Side-chain edits in a nanobody against an archaeal thioredoxin

The surface around the active-site cysteines of this archaeal thioredoxin poses an awkward chemical problem. It is built mostly of loops, with nonpolar side chains lying among exposed backbone groups and the occasional charge. A binder has to displace water from the greasy parts without stranding any polar group that it covers. Our binder is a nanobody of 121 residues.

Target sequence: MSLELIDFSATWCGPCRMQKPIIEELKTKYAKVNFRIVDIDESPDMARTYNIHAVPTLVVLKDGKEVSRFVGVSSKEKLETEIGKYL

Starting nanobody sequence: QLQLVESGGGLVQAGGSMRLSCAASGTIINYDMGWHRQAPGKQRELVARILSTETYYDDSVKGRFTISRDNTKNTVYLQMNSLKVEDTAVYYCAAYRVDPDYLALSLAPYWGQGTQVTVSS

Predicted starting complex, target first:
């Protein structure tokens, strides 16, 4: 029913700034996927719920359930391959 | 296990300057180093961070505080200028392990014990 990719990020995180343009590009390409960037300082409860131990961390949810995650900067191609499994 | 010891805090008049030091028990070259502060009754908040040559400052201290590091001495500094009463807090040094292969910053830092900075009017 739904596919979501959450990019857990922080304003002080240099690698997170490398990840952001990749997420913005994917947003324009995959209208059926809900891409979110979540700041761990603004949303600490979400970071705790998903046991976020490093930033950036990208979590893929299918129908509200985590199906995969990527720790660290992840390429467009890697993310496209993963979300394609659930489209 | 990396141990961190802060020093240099104390009492200072508003408008004055102070330099904090954080000595690490081992090499800090693979760490994103930071200063946090906690005012009475408040949550601990990030003040500044340094990774290699890149720095970050909270807006409340930008232009007044400067973070720097000396990897040969395993020491991090916080130069605080134009101090305000609002800067009164316990200042903590933090070390965040960096994974260069994945370009990821660990969120489980090592903490120092803290050093008190009191700014009087």
């Amino acid at each position: 029913m739904s596919l979501e990719l959450i990019d857990f990020s922080a304003t002080w995180c240099g690698p997170c700034r490398m990840q952001k343009p990749i997420i913005e590009e994917l947003k324009t390409k995959y209208a059926k996927v809900n891409f979110r960037i979540v700041d761990i300082d603004e949303s600490p409860d979400m970071a705790r719920t998903y046991n976020i131990h490093a930033v950036p961390t990208l979590v893929v949810l299918k129908d509200g359930k985590e199906v995969s995650r990527f720790v660290g900067v992840s390429s467009k191609e890697k993310l496209e391959t993963e979300i394609g499994k659930y489209l | 296990q990396l141990q961190l010891v802060e020093s240099g805090g104390g009492l200072v008049q508003a408008g004055g300057s102070m330099r904090l030091s954080c000595a690490a028990s081992g090499t800090i070259i693979n760490y994103d180093m930071g200063w946090h502060r906690q005012a009475p009754g408040k949550q601990r908040e990030l003040v500044a961070r340094i990774l290699s040559t890149e720095t970050y400052y909270d807006d409340s201290v930008k232009g007044r505080f400067t973070i720097s590091r000396d990897n040969t001495k395993n020491t991090v500094y916080l130069q605080m200028n134009s101090l305000k009463v609002e800067d009164t807090a316990v200042y903590y040094c933090a070390a965040y392990r960096v994974d260069p292969d994945y370009l990821a910053l660990s969120l489980a830092p090592y903490w120092g014990q803290g050093t008190q900075v009191t700014v009087s009017s």

Every structure and every effect of an edit described here is computed rather than measured. Residues are numbered sequentially along each chain, without an antibody numbering scheme. Each mutant is made from the running best and compared with it, beginning with the starting design.

The first mutant is Tyr56Phe/Leu103Ile. The binder's Tyr56, in CDR2, lies against target Thr11 and Trp12, while its Leu103, in CDR3, rests on target Val73. In this variant, the binder's predicted hold on the target is weaker. No reliable bound arrangement emerges, so there are no new contacts to read. The missing hydroxyl could matter, as could moving a branch closer to the backbone, but the two edits cannot be separated. Neither is kept.

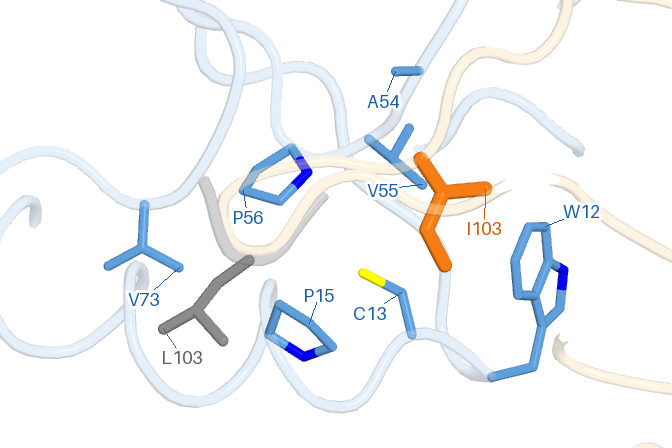
Leu103Ile laid onto the earlier design's pose, with the old side chain in gray, the new one in orange and target residues, including Pro15 and Val73, in blue. Throughout, dashed lines are the polar contacts of just the one model drawn; the text goes by what most predictions agree on, which may be fewer bonds.

Glu54Gly removes a CDR2 side chain that only grazes target Gly14 and Arg17. With this edit, affinity for the target will probably decrease. The mutant cannot be placed on the target with confidence, so any explanation is tentative. Glycine gives up a negative charge near the arginine and also loosens the backbone, and either could be costly. Glu54 stays.

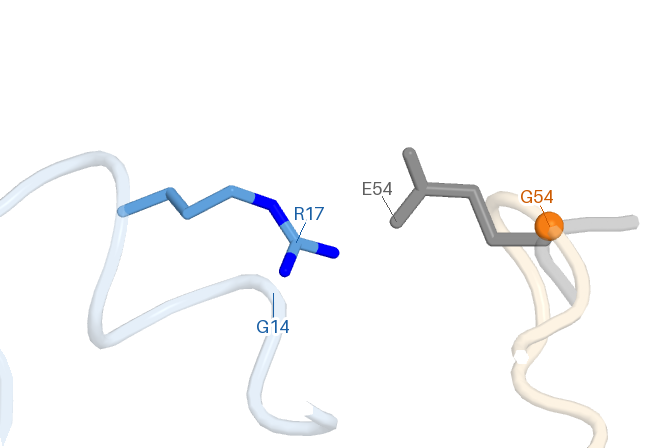
Glu54Gly laid onto the earlier design's pose, beside target Gly14 and Arg17.

Next we examine Tyr96Leu, at a CDR3 position where the tyrosine has no consistent contact with the target. Predicted binding is diminished by it, and the edit is set aside. The geometry of the complex becomes uncertain, and the contacts do not explain the loss.

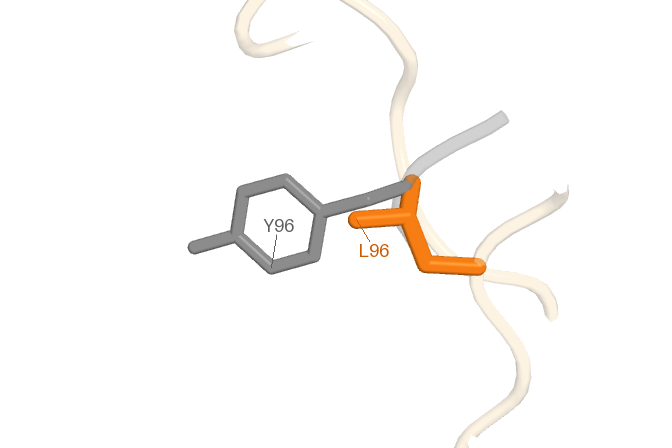
Tyr96Leu, with no target residue close enough to be drawn.

Leu107Asp changes a CDR3 residue that nestles among target Trp12, Ile40, Ile52, His53, Ala54 and Val55, its backbone hydrogen-bonded to that of His53. In this variant, the modelled grip on the target is weaker, and no dependable binding mode appears. Aspartate has roughly the shape of leucine, but stripping water from a carboxylate in such nonpolar surroundings is likely to be expensive. The starting design remains the running best.

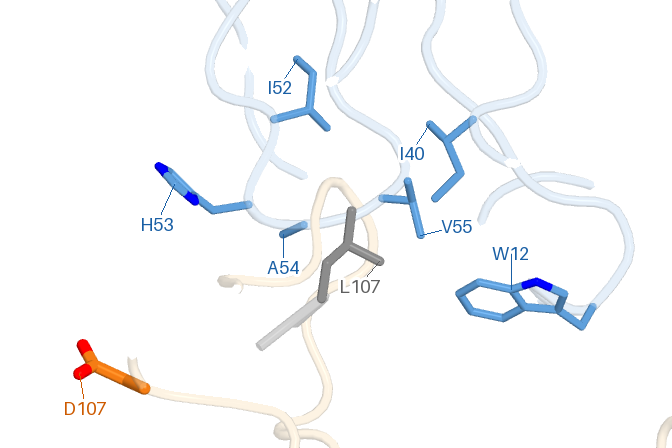
Leu107Asp laid onto the earlier design's pose, among target Trp12, Ile40, Ile52, His53, Ala54 and Val55.

Leu105Ile exchanges one isomer for another in CDR3. The leucine covers target Trp12, Cys13 and Pro15 and makes a main-chain hydrogen bond with target Val55. With isoleucine here, affinity is expected to rise sharply. The new residue keeps the same partners and the same bond, while elsewhere the binder's Leu51 now meets target Pro15 and its Ala104 meets target Val71. Isoleucine branches at the beta carbon and favors an extended backbone, so it may settle the loop in a way that seats the whole nanobody better. This mutant becomes the running best.

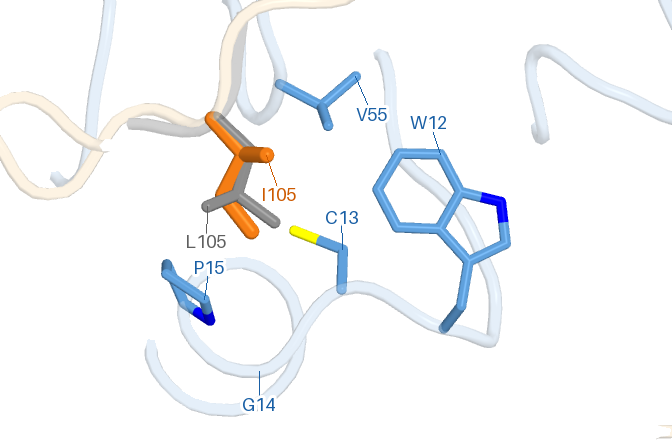
Leu105Ile with target Trp12, Cys13, Gly14, Pro15 and Val55.

Here Leu107Asp is examined with Ile105 in place. In this background the leucine touches target Trp12, Ile40, Ile52, His53 and Ala54, and still has its backbone bond to His53. Computed binding is greatly diminished by the edit, again without a trustworthy placement on the target. The isoleucine nearby apparently does not make this nonpolar pocket hospitable to a charge, and Leu107 is retained.

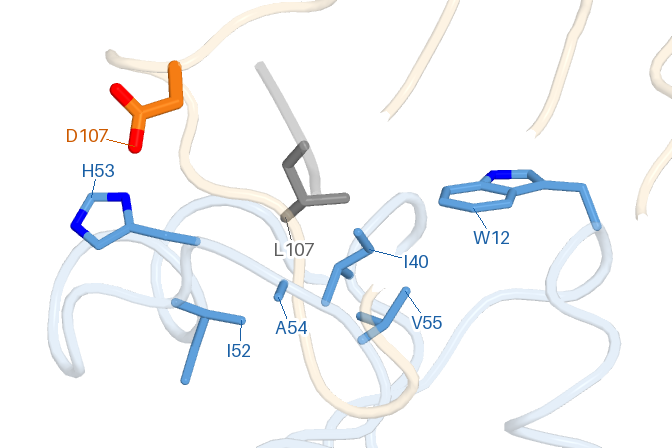
Leu107Asp laid onto the earlier design's pose, with target residues including Trp12, Ile40 and Ile52.

Leu51Tyr/Tyr96Leu combines edits in two loops. The binder's Leu51, in CDR2, leans on target Pro15, and its Tyr96 still has no regular partner on the target. In the double variant, the predicted hold is stronger. Leu96 now lies against target Trp12, whereas Tyr51 makes no persistent contact. Extra cover for the tryptophan is a plausible reason, yet Tyr96Leu alone was unfavorable in the starting design. Its effect may depend on Tyr51 or Ile105, or the gain may come from Tyr51 itself, so neither edit can take the credit. Both are carried forward.

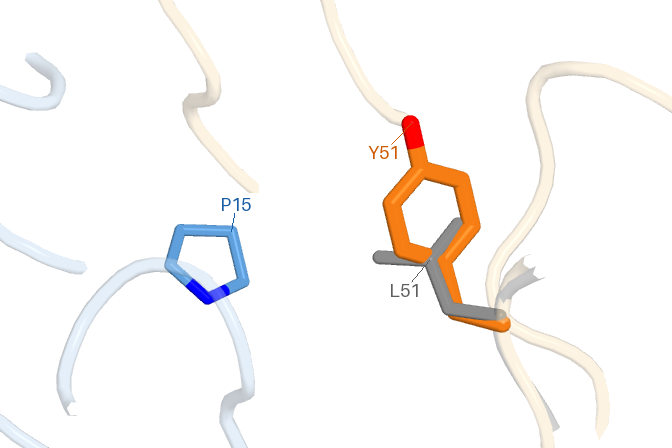
Leu51Tyr beside target Pro15.

Leu107Ile moves the branch of the side chain that fills the pocket lined by target Trp12, Ile40, Ile52, His53, Ala54 and Val55. After this edit, affinity will probably fall steeply. Isoleucine keeps the backbone bond to His53 and most of the neighbors, but it loses Trp12, and the binder's Ala104 comes away from target Val71. Since the two isomers are similarly greasy, the pocket seems to select for shape, with a poor fit perhaps shifting the adjoining loop. The edit is dropped.

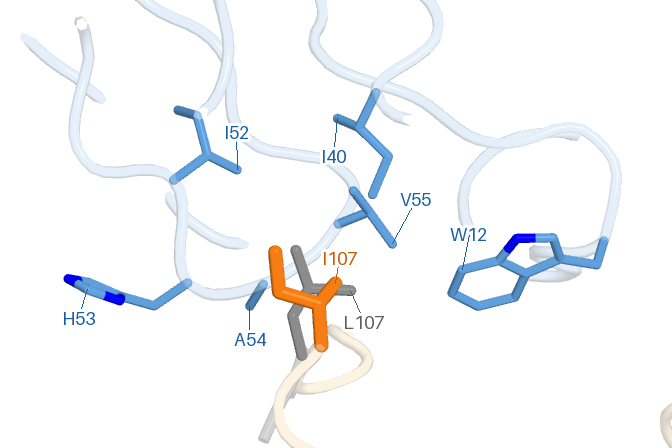
Leu107Ile among target Trp12, Ile40, Ile52, His53, Ala54 and Val55.

Leu107Phe puts an aromatic ring in place of the same leucine, with its contacts running from target Trp12 to Ile40 and Ile52. Modelled binding is severely reduced by it, and the nanobody has no well-defined position on the target. A larger, flat, rigid group may simply not fit where leucine does. The running best is unchanged.

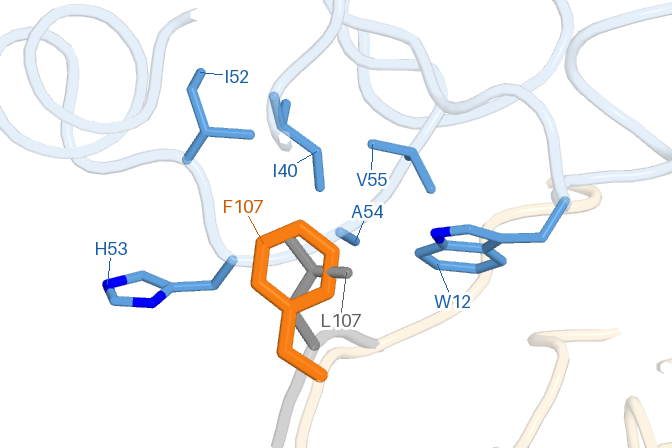
Leu107Phe with target residues including Trp12, Ile40, Ile52 and His53.

In Glu54Leu/Ser106Gly, the binder's Glu54 by now forms a salt bridge with target Arg17, and its Ser106, in CDR3, just brushes target His53 and Ala54. This variant's computed hold on the target is about the same. The salt bridge is gone, but Leu54 rests on target Gly14, the binder's Tyr51 reaches target Pro15, and the backbone of its Thr55 hydrogen-bonds to Arg17. Gly106 remains as peripheral as the serine. The new contacts may make up for the lost ion pair, although the paired edits could also mask each other. Neither is adopted.

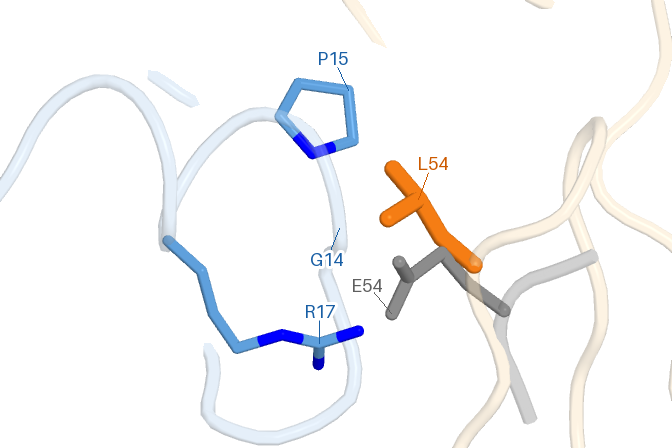
Edit Glu54Leu with target Gly14, Pro15 and Arg17.

Tyr102Thr shrinks a CDR3 residue whose link to the target is a hydrogen bond between its backbone and that of Val73. With threonine in this position, affinity is predicted to increase. The bond persists and no new contact appears, so the contacts alone do not account for the gain. One possibility is that a small beta-branched residue helps hold the main chain in its bonding geometry. Thr102 joins the running best.

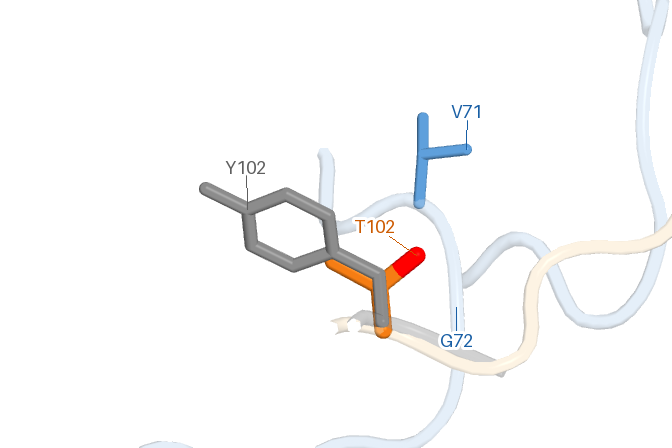
Tyr102Thr beside target Val71 and Gly72.

Now consider Ser106Trp, which replaces the serine at the fringe of target His53 and Ala54 with the largest side chain available. Predicted binding is essentially unaffected by it. The indole does settle against target His53, Ala54 and Val71, but whatever it gains there may be spent on ordering a bulky group at the edge of the interface. More contact need not mean a better design, and the serine stays.

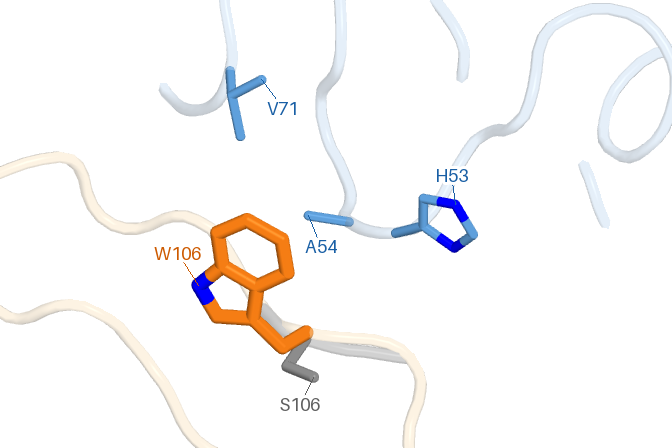
Ser106Trp with target His53, Ala54 and Val71.

Thr55Asp adds a negative charge to CDR2, where the threonine makes only glancing contact with target Arg17. In this variant, the binder's expected hold is little changed. The aspartate is just as marginal and forms no salt bridge, so water probably screens much of its attraction to the arginine. The edit is not kept.

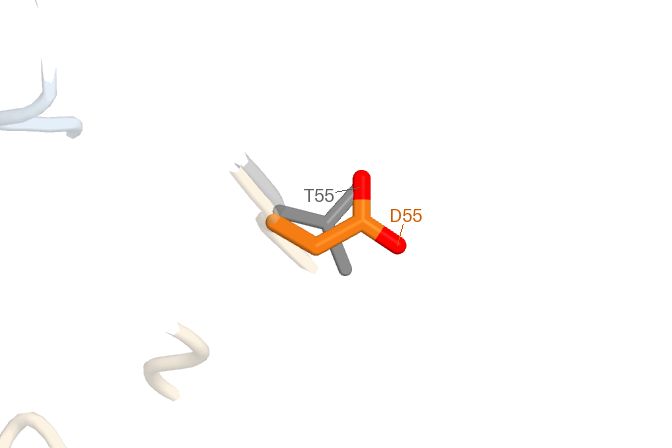
Thr55Asp, with no target residue near enough to be shown.

Asp32Phe alters a CDR1 residue that lies just within reach of target Trp12. With this substitution, affinity will probably drop a long way. The phenylalanine only skims target Trp12 and Gly14, and the binder's Tyr56 loses its contact with target Thr11. The ring seems to disturb its neighbors without finding a seat of its own, and the aspartate may also have a structural role within the nanobody. Asp32 is retained.

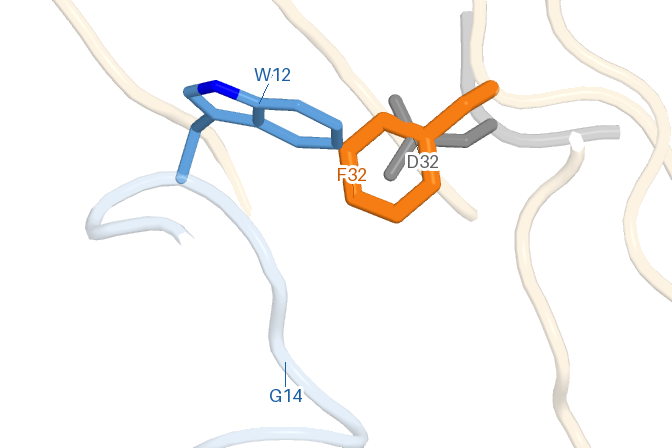
Asp32Phe beside target Trp12 and Gly14.

Here we look at Leu107Ala, which cuts back to a methyl group the side chain lying among target Trp12, Ile40, Ile52, His53, Ala54 and Val55. Computed binding is greatly weakened by it. Alanine keeps the backbone bond and a contact with His53, but reaches none of the others. The hydrogen bond is apparently not enough when the pocket is left unfilled, so the leucine stays.

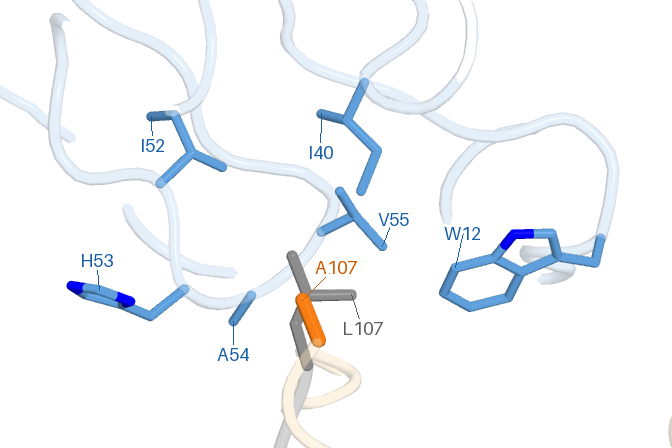
Leu107Ala among target Trp12, Ile40, Ile52, His53, Ala54 and Val55.

Ser106Gln puts a longer polar side chain where the serine lightly meets target His53 and Ala54. In this variant, the modelled hold on the target is much as before. Glutamine makes the same faint contacts and is not carried forward. Taken with tryptophan, and with glycine in the double mutant, this suggests that the target asks little of the side chain at binder position 106.

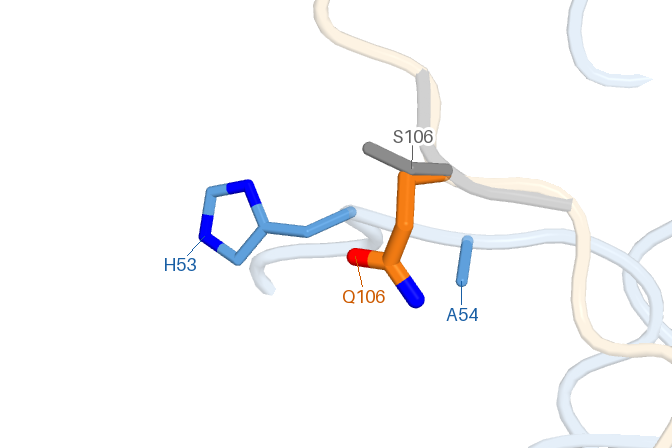
Ser106Gln beside target His53 and Ala54.

Tyr56Arg replaces the CDR2 ring that lies on target Thr11 and Trp12 with a flexible, positively charged side chain. With this edit, affinity is expected to decrease. The arginine still touches both residues and adds a hydrogen bond to the backbone of Thr11, but it brings its charge close to target Arg17. The binder's framework residue Leu46 also parts from Trp12. Repulsion and poorer enclosure of the tryptophan probably outweigh the new bond, and Tyr56 is kept.

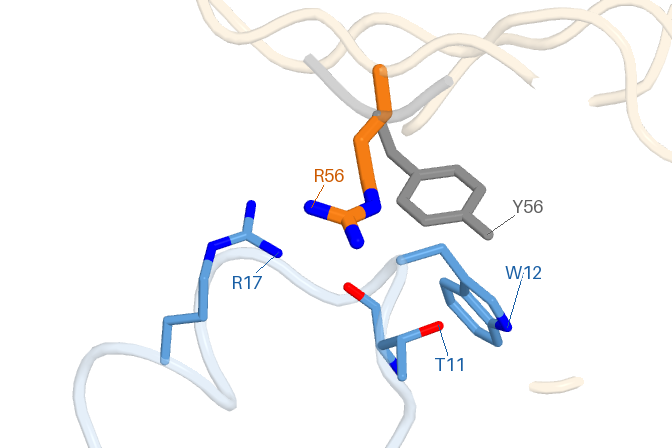
Tyr56Arg with target Thr11, Trp12 and Arg17.

Tyr51Phe takes the hydroxyl off a CDR2 ring that, in the present running best, rests on target Pro15. Predicted binding is hardly altered by it. The phenylalanine has no lasting contact with the target, which suggests that neither the hydroxyl nor this touch on the proline contributes much. The running best keeps its tyrosine.

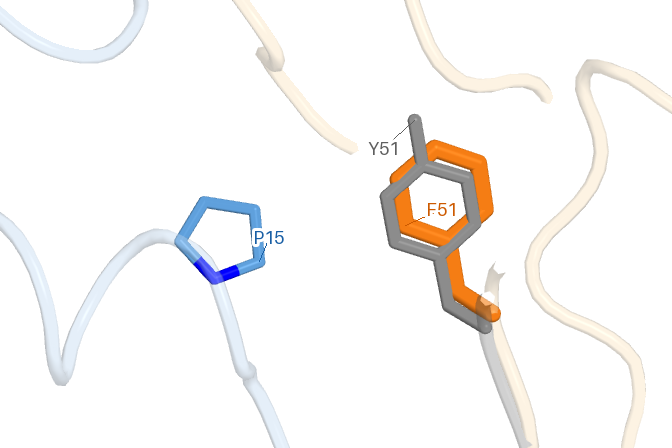
Tyr51Phe beside target Pro15.

Glu54Gly/Ala104Ser changes the binder's Glu54, which is ion-paired with target Arg17, and its Ala104, which sits against target Val71 from CDR3. In this variant, the predicted hold is far weaker. Gly54 no longer engages the target, although the binder's Tyr51 picks up a hydrogen bond to Arg17. Ser104 only skirts target Ala54, Val55, Pro56, Val71 and Gly72. Glycine was already unfavorable in the starting design, whereas leucine was tolerated in another pair, so backbone freedom or lost bulk may matter more than charge at position 54. A hydroxyl may also suit the nonpolar surroundings of position 104 poorly, but no mutant isolates that edit. Both are discarded.

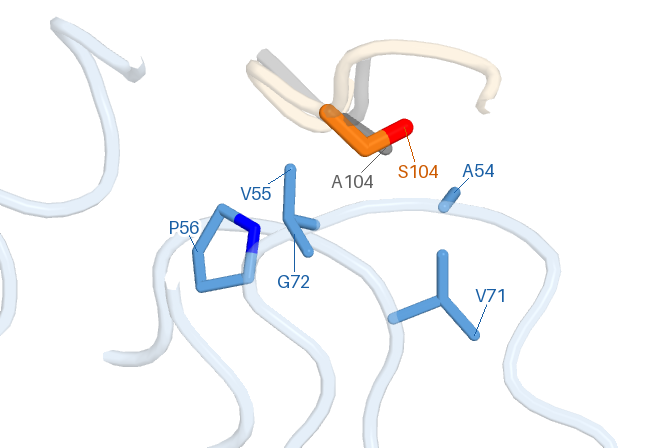
Ala104Ser with target Ala54, Val55, Pro56, Val71 and Gly72.

The best design of the series is Leu51Tyr/Tyr96Leu/Tyr102Thr/Leu105Ile. It ranks far above the start in predicted binding, and its interface is modelled with confidence.

Final nanobody sequence: QLQLVESGGGLVQAGGSMRLSCAASGTIINYDMGWHRQAPGKQRELVARIYSTETYYDDSVKGRFTISRDNTKNTVYLQMNSLKVEDTAVYYCAALRVDPDTLAISLAPYWGQGTQVTVSS

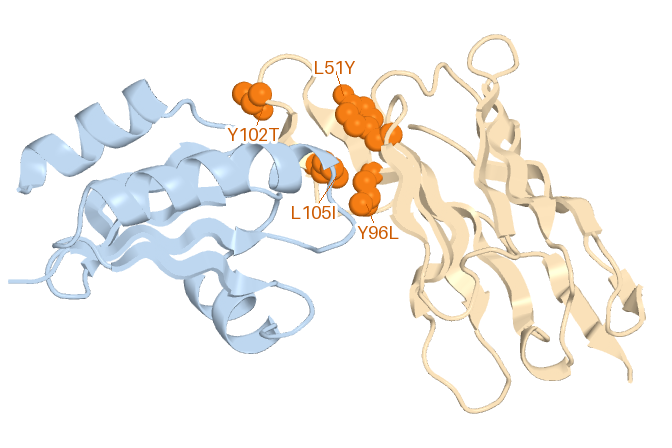
The whole final complex, with the target in pale blue, the binder in pale orange and the side chains that differ from the start as orange spheres.

What the predictions favor against this thioredoxin is a CDR3 that pairs with the target's backbone while presenting aliphatic side chains of closely matched shape. Binder residues 102, 105 and 107 make main-chain hydrogen bonds to target Val73, Val55 and His53, respectively. Position 107 wants leucine in the pocket between target Trp12, Ile40 and Ile52, where the charged, smaller, aromatic and beta-branched replacements all fare worse. Position 105, over target Trp12, Cys13 and Pro15, strongly prefers isoleucine to leucine, and position 102 prefers threonine to tyrosine. Between them, the binder's Leu103 covers target Pro15, Met18 and Val73 and its Ala104 meets Val71. Both are best left alone, though each is tested only in a double mutant.

The favored design also surrounds target Trp12 with the binder's Leu46, Arg49, Tyr56 and Leu96, the last supported only when introduced with Tyr51 in the Ile105 background, and it offers Glu54 to target Arg17. Binder position 106 is permissive, and aspartate at 55 or phenylalanine at 51 makes little difference. The predictions argue against glycine at binder position 54, a bulky ring at 32, a positive charge at 56 near the target's arginine and, above all, disturbing the fit of Leu107.